# Fitting a nanobody to the helices of an Immunity protein 63 domain

An arginine stands out from the helical surface of our target, the Immunity protein 63 domain-containing protein from Eubacteriales. It offers a binder both a positive charge and a long aliphatic stem to lean on. All the structures and binding effects here come from computation, not measurement.

Target sequence: MEVKILETDELKNEMECQINSVLPDLSLNNINFSIGTDNSPEGIYIYMQNDMYHYVITEKGKVCIHRQINTEEEVLWIILNEILFQVALDYAIQNRIPGKDFRRKLFEKEIELFSKFGVNFGRRKDEEINEILKRRPYNDK

Starting nanobody: EVQLVESGGGVVQPGGSLRLSCVASRIISSKNVMAWYRQTPGNQRDWLATIFPSGNIVYADSVKGRFTVSRDNAKNTVYLQMNSLRPEDTALYYCRDDEDKYWGQGTLVTVSS

Folding the sequences together gives this model.
């Protein structure tokens, strides 16, 4: 497979296309596809610069996270984590089971949503959730 | 090169049942993620269910309660038991694991009167 680094606008369009082909109603409006630096508005920034993708989070006038990303697949993973959590949270709120840990419905829905995008995304999310549960097991009360 | 082979498809009446098999040319263990997908012409493949190394099994809402995934490690086989079949379940069915690079040929399920 050839490696192709997309300009920021092309990356945005590609991510929207891939995401909406699986879940048509999702929006990426909470992500700024532009350069983020100190004193940028607080938020999440994804952009291409110097043949590399960048993931930046700003908070209170400062860059708090800056990751360099080599692949569209990892960009997609990051974007999905930003947008699918809220989808799963809304589901869990609407399907709460009294007397059961709220996270049961949340985690189940997250794994389902990521699995729709591929076996490896599903696996990665399941592994993350299992690590969380090792540290903080379900508490049904 | 095909590493997983789907079989067990056929023609069945609405409300009927079929069991699909996914047989591996390599050893499948409980450490593998195994998933089922289906596809109709002109559409992307739809995820149906996944069984994880943890033993967790997750199903798409459209098949929850009707389809069951199981694994027989001694036979290098994963199964999809499909009950209460509907015309909209008509599709080409595929299995995948976390090591596959390519889709196989699939197995065709047709649900019609």

Numbering is sequential along each chain, with no antibody scheme applied. The arginine is the target's R123, flanked by V119, G122 and D126, with I111 and E112 nearby. Each variant is built on and compared with the baseline, the best design so far. Swaps are always in the binder.

## F to V at position 52, Y to H at 59, D to H at 97

These swaps, two in CDR2 and one in CDR3, are together disfavored by the calculation. The binder's F52 had covered the target's I111, G122, R123 and D126, while Y59 only grazed E112 and D97 only grazed V119. The variant has no reliable pose. Shrinking the well-engaged F52 is the likeliest cause, but the swaps cannot be separated.

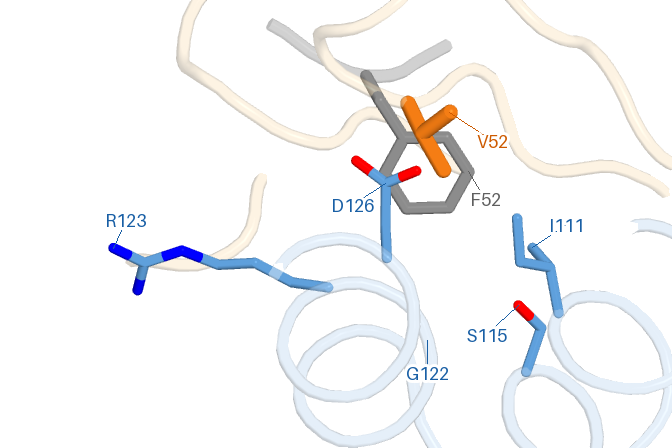
F to V at position 52 beside I111, G122, R123 and D126, with the old side chain gray, the new one orange and target residues blue. Only one of the repeated predictions is pictured each time, with dashes for its possible hydrogen bonds; the text goes by what most predictions agree on, which may be fewer bonds.

## R to M at position 96

The calculation is indifferent to this CDR3 swap. Arginine only brushes the target's V119, whereas methionine settles against it. The greasy pairing is sensible but brings no net gain, so R96 stays.

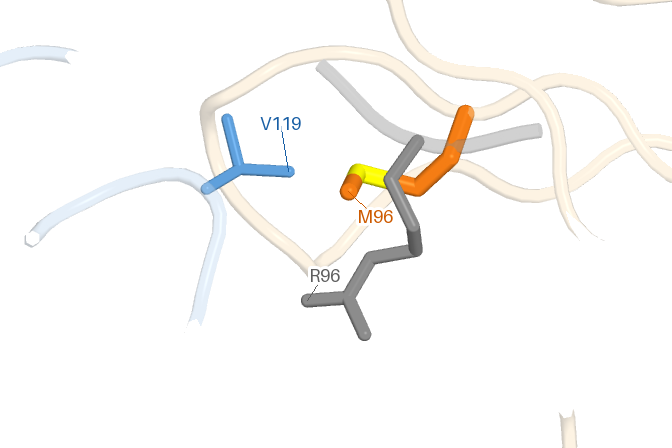
R to M at position 96, with the target's V119.

## D to S at position 97

Next door in CDR3, serine is favored by the calculation and enters the baseline. Both side chains only skim the target's V119, so contacts do not explain the gain. Shedding a charge may suit the loop itself.

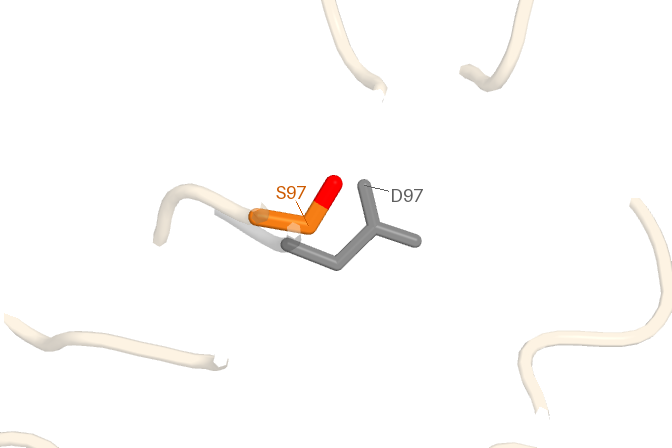
D to S at position 97, with no target residue close enough to draw.

## N to A at position 56

The calculation disfavors this CDR2 swap. Asparagine hydrogen-bonds to the target's D126, while alanine has no polar group and makes no lasting contact. The binder's Y37 gains a hydrogen bond to the backbone of V119, apparently too little to compensate.

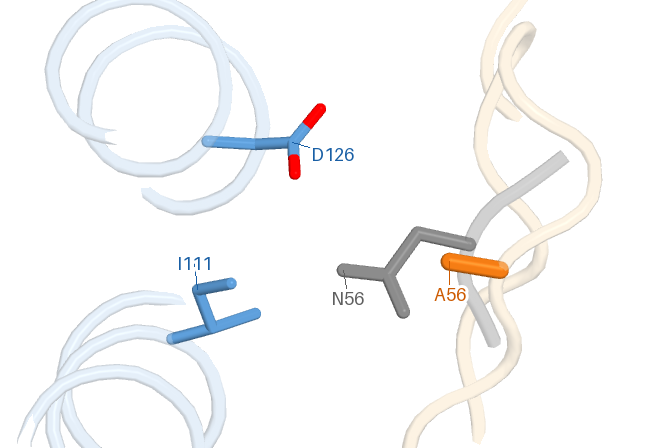
N to A at position 56, near the target's I111 and D126.

## S to I at position 97

Isoleucine at this CDR3 position is favored over serine and is carried forward. It makes no steady target contact, giving up even the light touch on V119. Elsewhere, the binder's V58 gains packing against E112, and its E99 against N120. The benefit is probably indirect, perhaps through the way CDR3 sits.

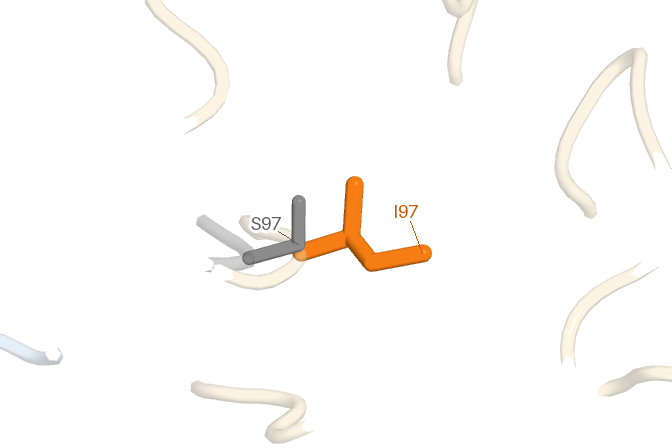
S to I at position 97, with no target residue within drawing range.

## V to W at position 58

Enlarging this CDR2 residue is neither favored nor disfavored. Valine lies against the target's I111 and E112. Tryptophan spreads over F107, E108 and I111 and hydrogen-bonds to D126. The binder's Y37 gains contacts with S115 and V119, and D46 pairs with the target's K116, but the salt bridges from K64 to E112 and from D98 to R123 are lost. Gains and losses seem to cancel, and valine stays.

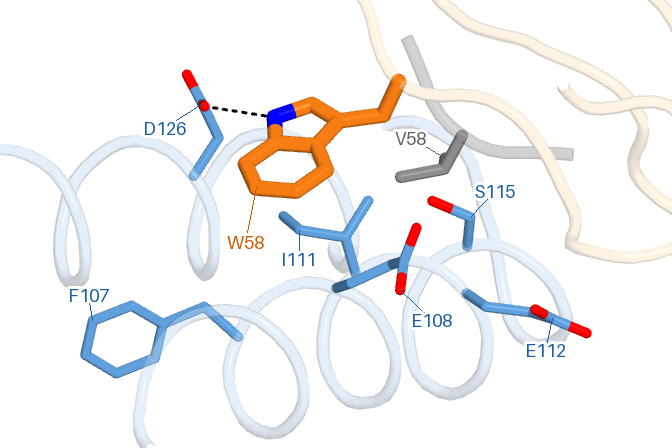
V to W at position 58, among the target's F107, E108, I111, E112 and D126.

## F to R at position 52

Arginine in this CDR2 position is strongly disfavored by the calculation. The ring's contacts with the target's I111, G122, R123 and D126 give way to no dependable pose. Although D126 could offer a countercharge, burying a cation beside I111 and R123 is probably too costly.

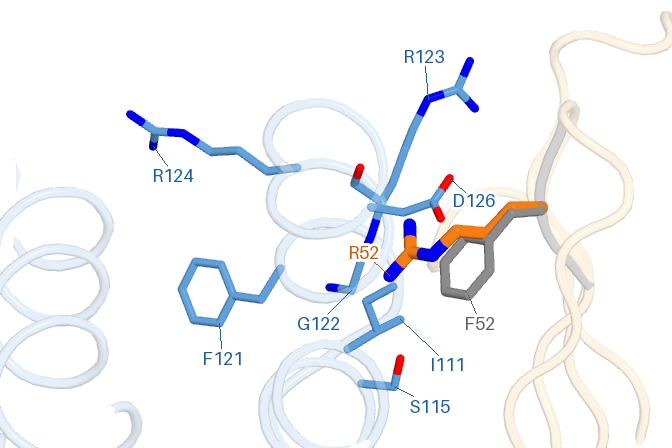
F to R at position 52, laid onto the earlier design's pose, with the target's I111, G122, R123 and D126.

## P to E at position 53

This CDR2 swap leaves the prediction about level. Proline has only a glancing contact with the target's R123. Glutamate forms a salt bridge with it but also approaches the target's E127, and the binder's V58 slips off E112. Repulsion may offset the new attraction, and P53 is retained.

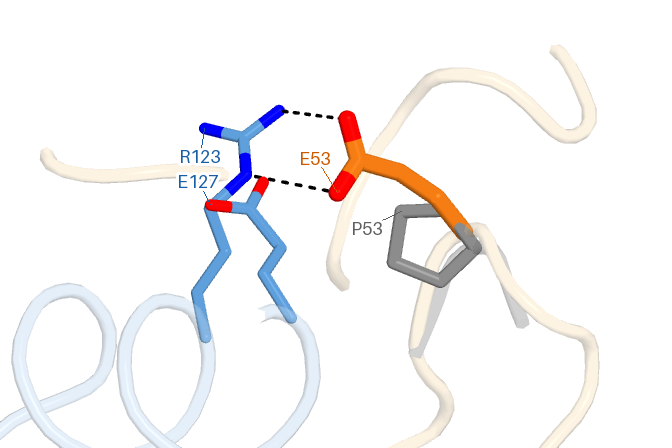
E replacing P at position 53, with the target's R123 and E127.

## F to L at position 52, S to G at 54, V to T at 58

The calculation strongly disfavors this set of CDR2 swaps, and no credible pose emerges. Leucine reshapes the side chain covering the target's I111, G122, R123 and D126. Glycine removes a hydroxyl that bonded to D126, and threonine adds polarity where valine met I111 and E112. Any of these could contribute.

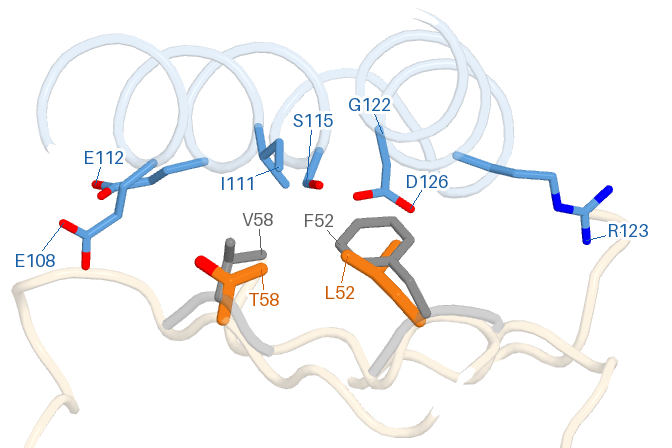
F to L at position 52 and V to T at 58, with the target's I111, E112, G122, R123 and D126.

## D to M at position 98

Methionine here in CDR3 is heavily disfavored. Aspartate forms a salt bridge with the target's R123, which a neutral side chain cannot replace, and the variant cannot be placed with confidence. That suggests the charge pair helps anchor the loop.

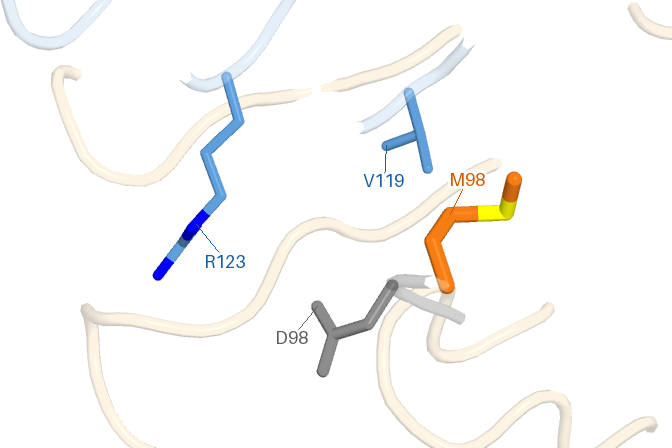
D to M at position 98, beside the target's V119 and R123.

## F to H at position 52

Histidine at this CDR2 site is also strongly disfavored, with no trustworthy pose. It keeps a flat ring where phenylalanine met the target's I111, G122, R123 and D126, but that ring is smaller and polar. The patch seems to need nonpolar coverage more than a ring as such.

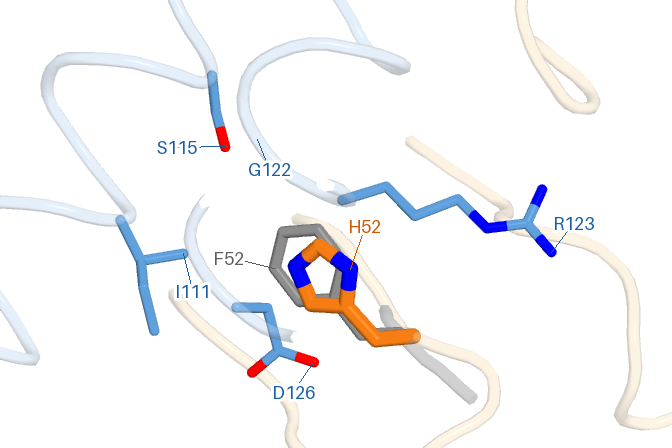
F to H at position 52, facing the target's I111, G122, R123 and D126.

## A to Y at position 35

This CDR1 swap is sharply disfavored by the calculation. Alanine just reaches the target's V119, and with tyrosine the model finds no convincing arrangement. The light contact probably marks a gap too narrow for an aromatic ring.

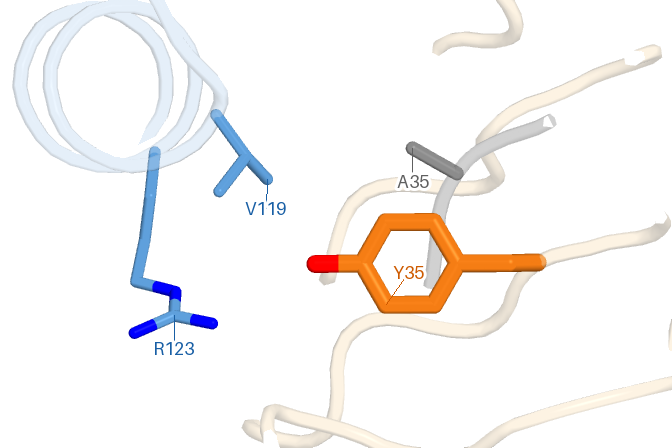
A to Y at position 35, next to the target's V119 and R123.

## E to P at position 99

The calculation strongly disfavors proline at this point in CDR3. Glutamate rests against the target's N120 and hydrogen-bonds to it, while proline holds no steady contact. Over in CDR2, S54 and N56 both lose their hydrogen bonds to D126, although the binder's Q44 gains packing against S21. Such distant changes suggest that a constrained loop shifts the whole nanobody.

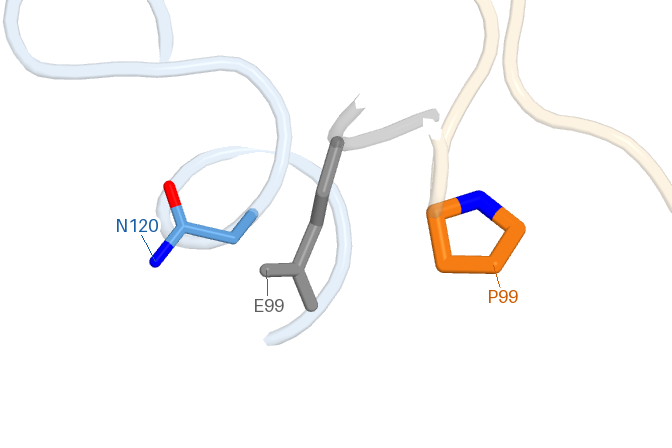
E to P at position 99, with the target's N120.

## N to K at position 56

Lysine in this CDR2 position is disfavored. It turns asparagine's hydrogen bond with the target's D126 into a salt bridge, but the binder's S54 loses its own bond to D126, and V58 leaves E112. New links from Y37 to the S115 backbone and from K64 to E108 do not rescue it. Taken with the alanine result, this suggests that a compact polar group fits best.

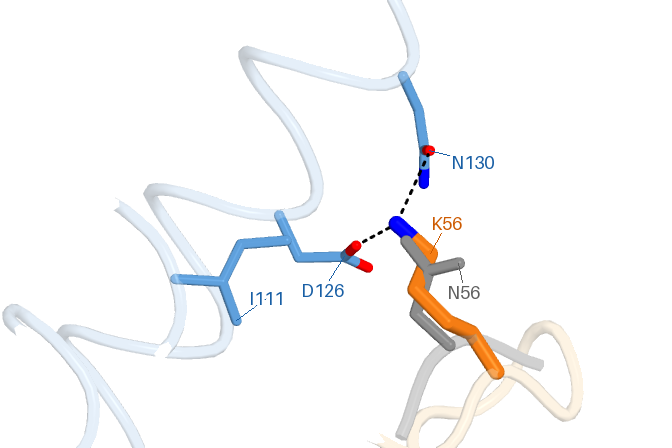
N to K at position 56, near the target's I111, D126 and N130.

## K to S at position 31, V to A at 33, V to W at 58

Together, these two CDR1 swaps and one CDR2 swap are favored by the calculation, and all join the baseline. Lysine hardly met the target's R123, whereas S31 makes a backbone hydrogen bond with it. A33 sits more lightly on V119 and R123 than valine did. W58 again covers F107, E108 and I111 and bonds to D126. In the framework, Y37 gains contacts with S115 and V119 and W47 with I111, while K64 loses its salt bridge to E112.

Tryptophan alone made no difference on this same baseline, so the gain appears to need at least one CDR1 swap. Less bulk and positive charge beside R123 may leave the arginine better accommodated.

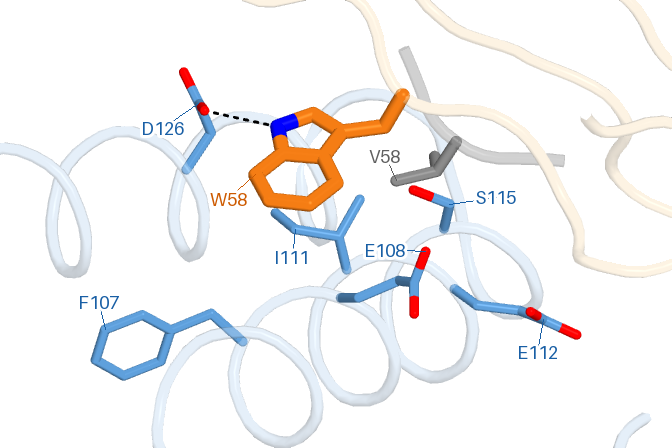
V to W at position 58, with the target's F107, E108, I111, E112 and D126.

## F to M at position 52

The calculation favors methionine at this CDR2 position, and it is kept. It covers the target's I111, G122, R123 and D126 just as phenylalanine did. Around it, A33 closes onto R123, and A35 and D98 onto V119, although D61 loses its links to K109 and E112, and E99 its packing against N120. A long, flexible nonpolar chain may let the surfaces settle closer. This baseline already has A33 and W58, so the preference could depend on them.

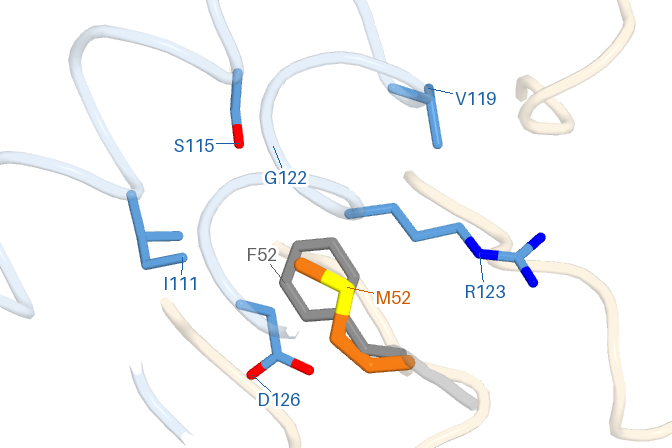
F to M at position 52, against the target's I111, V119, G122, R123 and D126.

## A to F at position 33

This CDR1 swap is strongly disfavored by the calculation. Alanine nestles against the target's R123, and phenylalanine reaches V119 as well. However, the binder loses the S31 backbone bond to R123, the A35 contact with V119 and the Q44 bond to the S21 backbone. D61 and E99 recover the contacts they had just lost, yet the ring seems to wedge the center of the interface open.

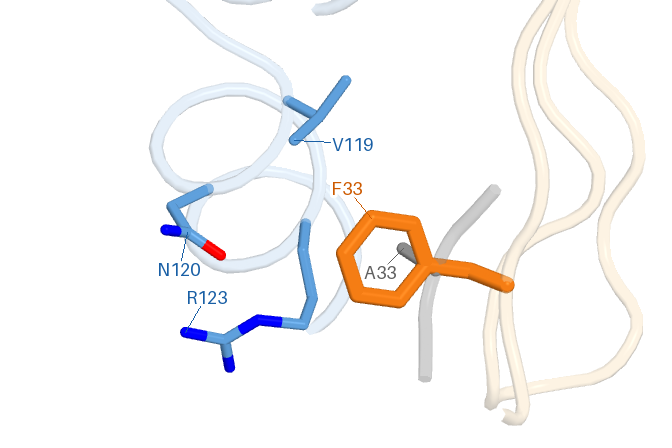
A to F at position 33, with the target's V119, N120 and R123.

## What the target asks of a binder

The best design is the methionine 52 variant, which differs from the start by S31, A33, M52, W58 and I97. The calculation strongly favors it over the starting nanobody and models its interface with confidence.

Final sequence: EVQLVESGGGVVQPGGSLRLSCVASRIISSSNAMAWYRQTPGNQRDWLATIMPSGNIWYADSVKGRFTVSRDNAKNTVYLQMNSLRPEDTALYYCRIDEDKYWGQGTLVTVSS

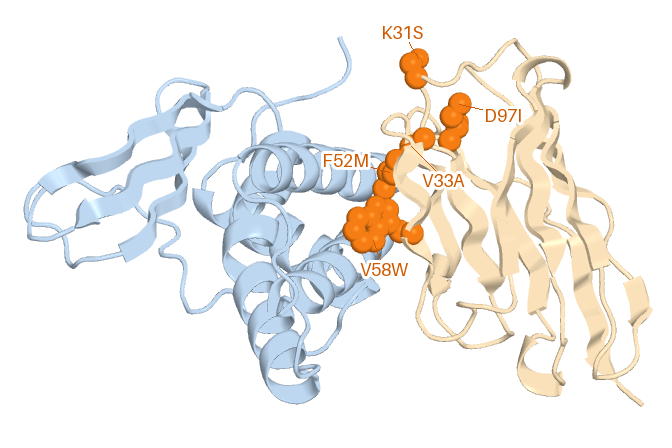
The whole final complex, with the target pale blue, the binder pale orange and side chains that differ from the start as orange spheres.

Around the target's V119 and R123, the predictions favor a close fit: small side chains at binder positions 33 and 35, and aspartate at 98 to pair with the arginine. S31 adds a backbone hydrogen bond, though its swap was never tested alone.

Over the target's I111 and G122, they favor a sizeable nonpolar residue at 52, with methionine best in the final setting. W58 extends the coverage to F107, but helped only as part of a combination. Compact polar groups at 54 and 56 serve D126 and N130. The framework completes the modelled interface, with W47 against I111, E112 and S115, Y37 at S115 and V119, Q44 at S21 and V22, and K64 paired with E108. Isoleucine is preferred at 97 without a steady target contact.

The predictions argue against aromatic bulk at 33 or 35, arginine or histidine at 52, alanine or lysine at 56, methionine in place of the acid at 98, and proline at 99. An added salt bridge or a broader contact is no guarantee of better predicted binding, especially when neighboring residues lose their hold.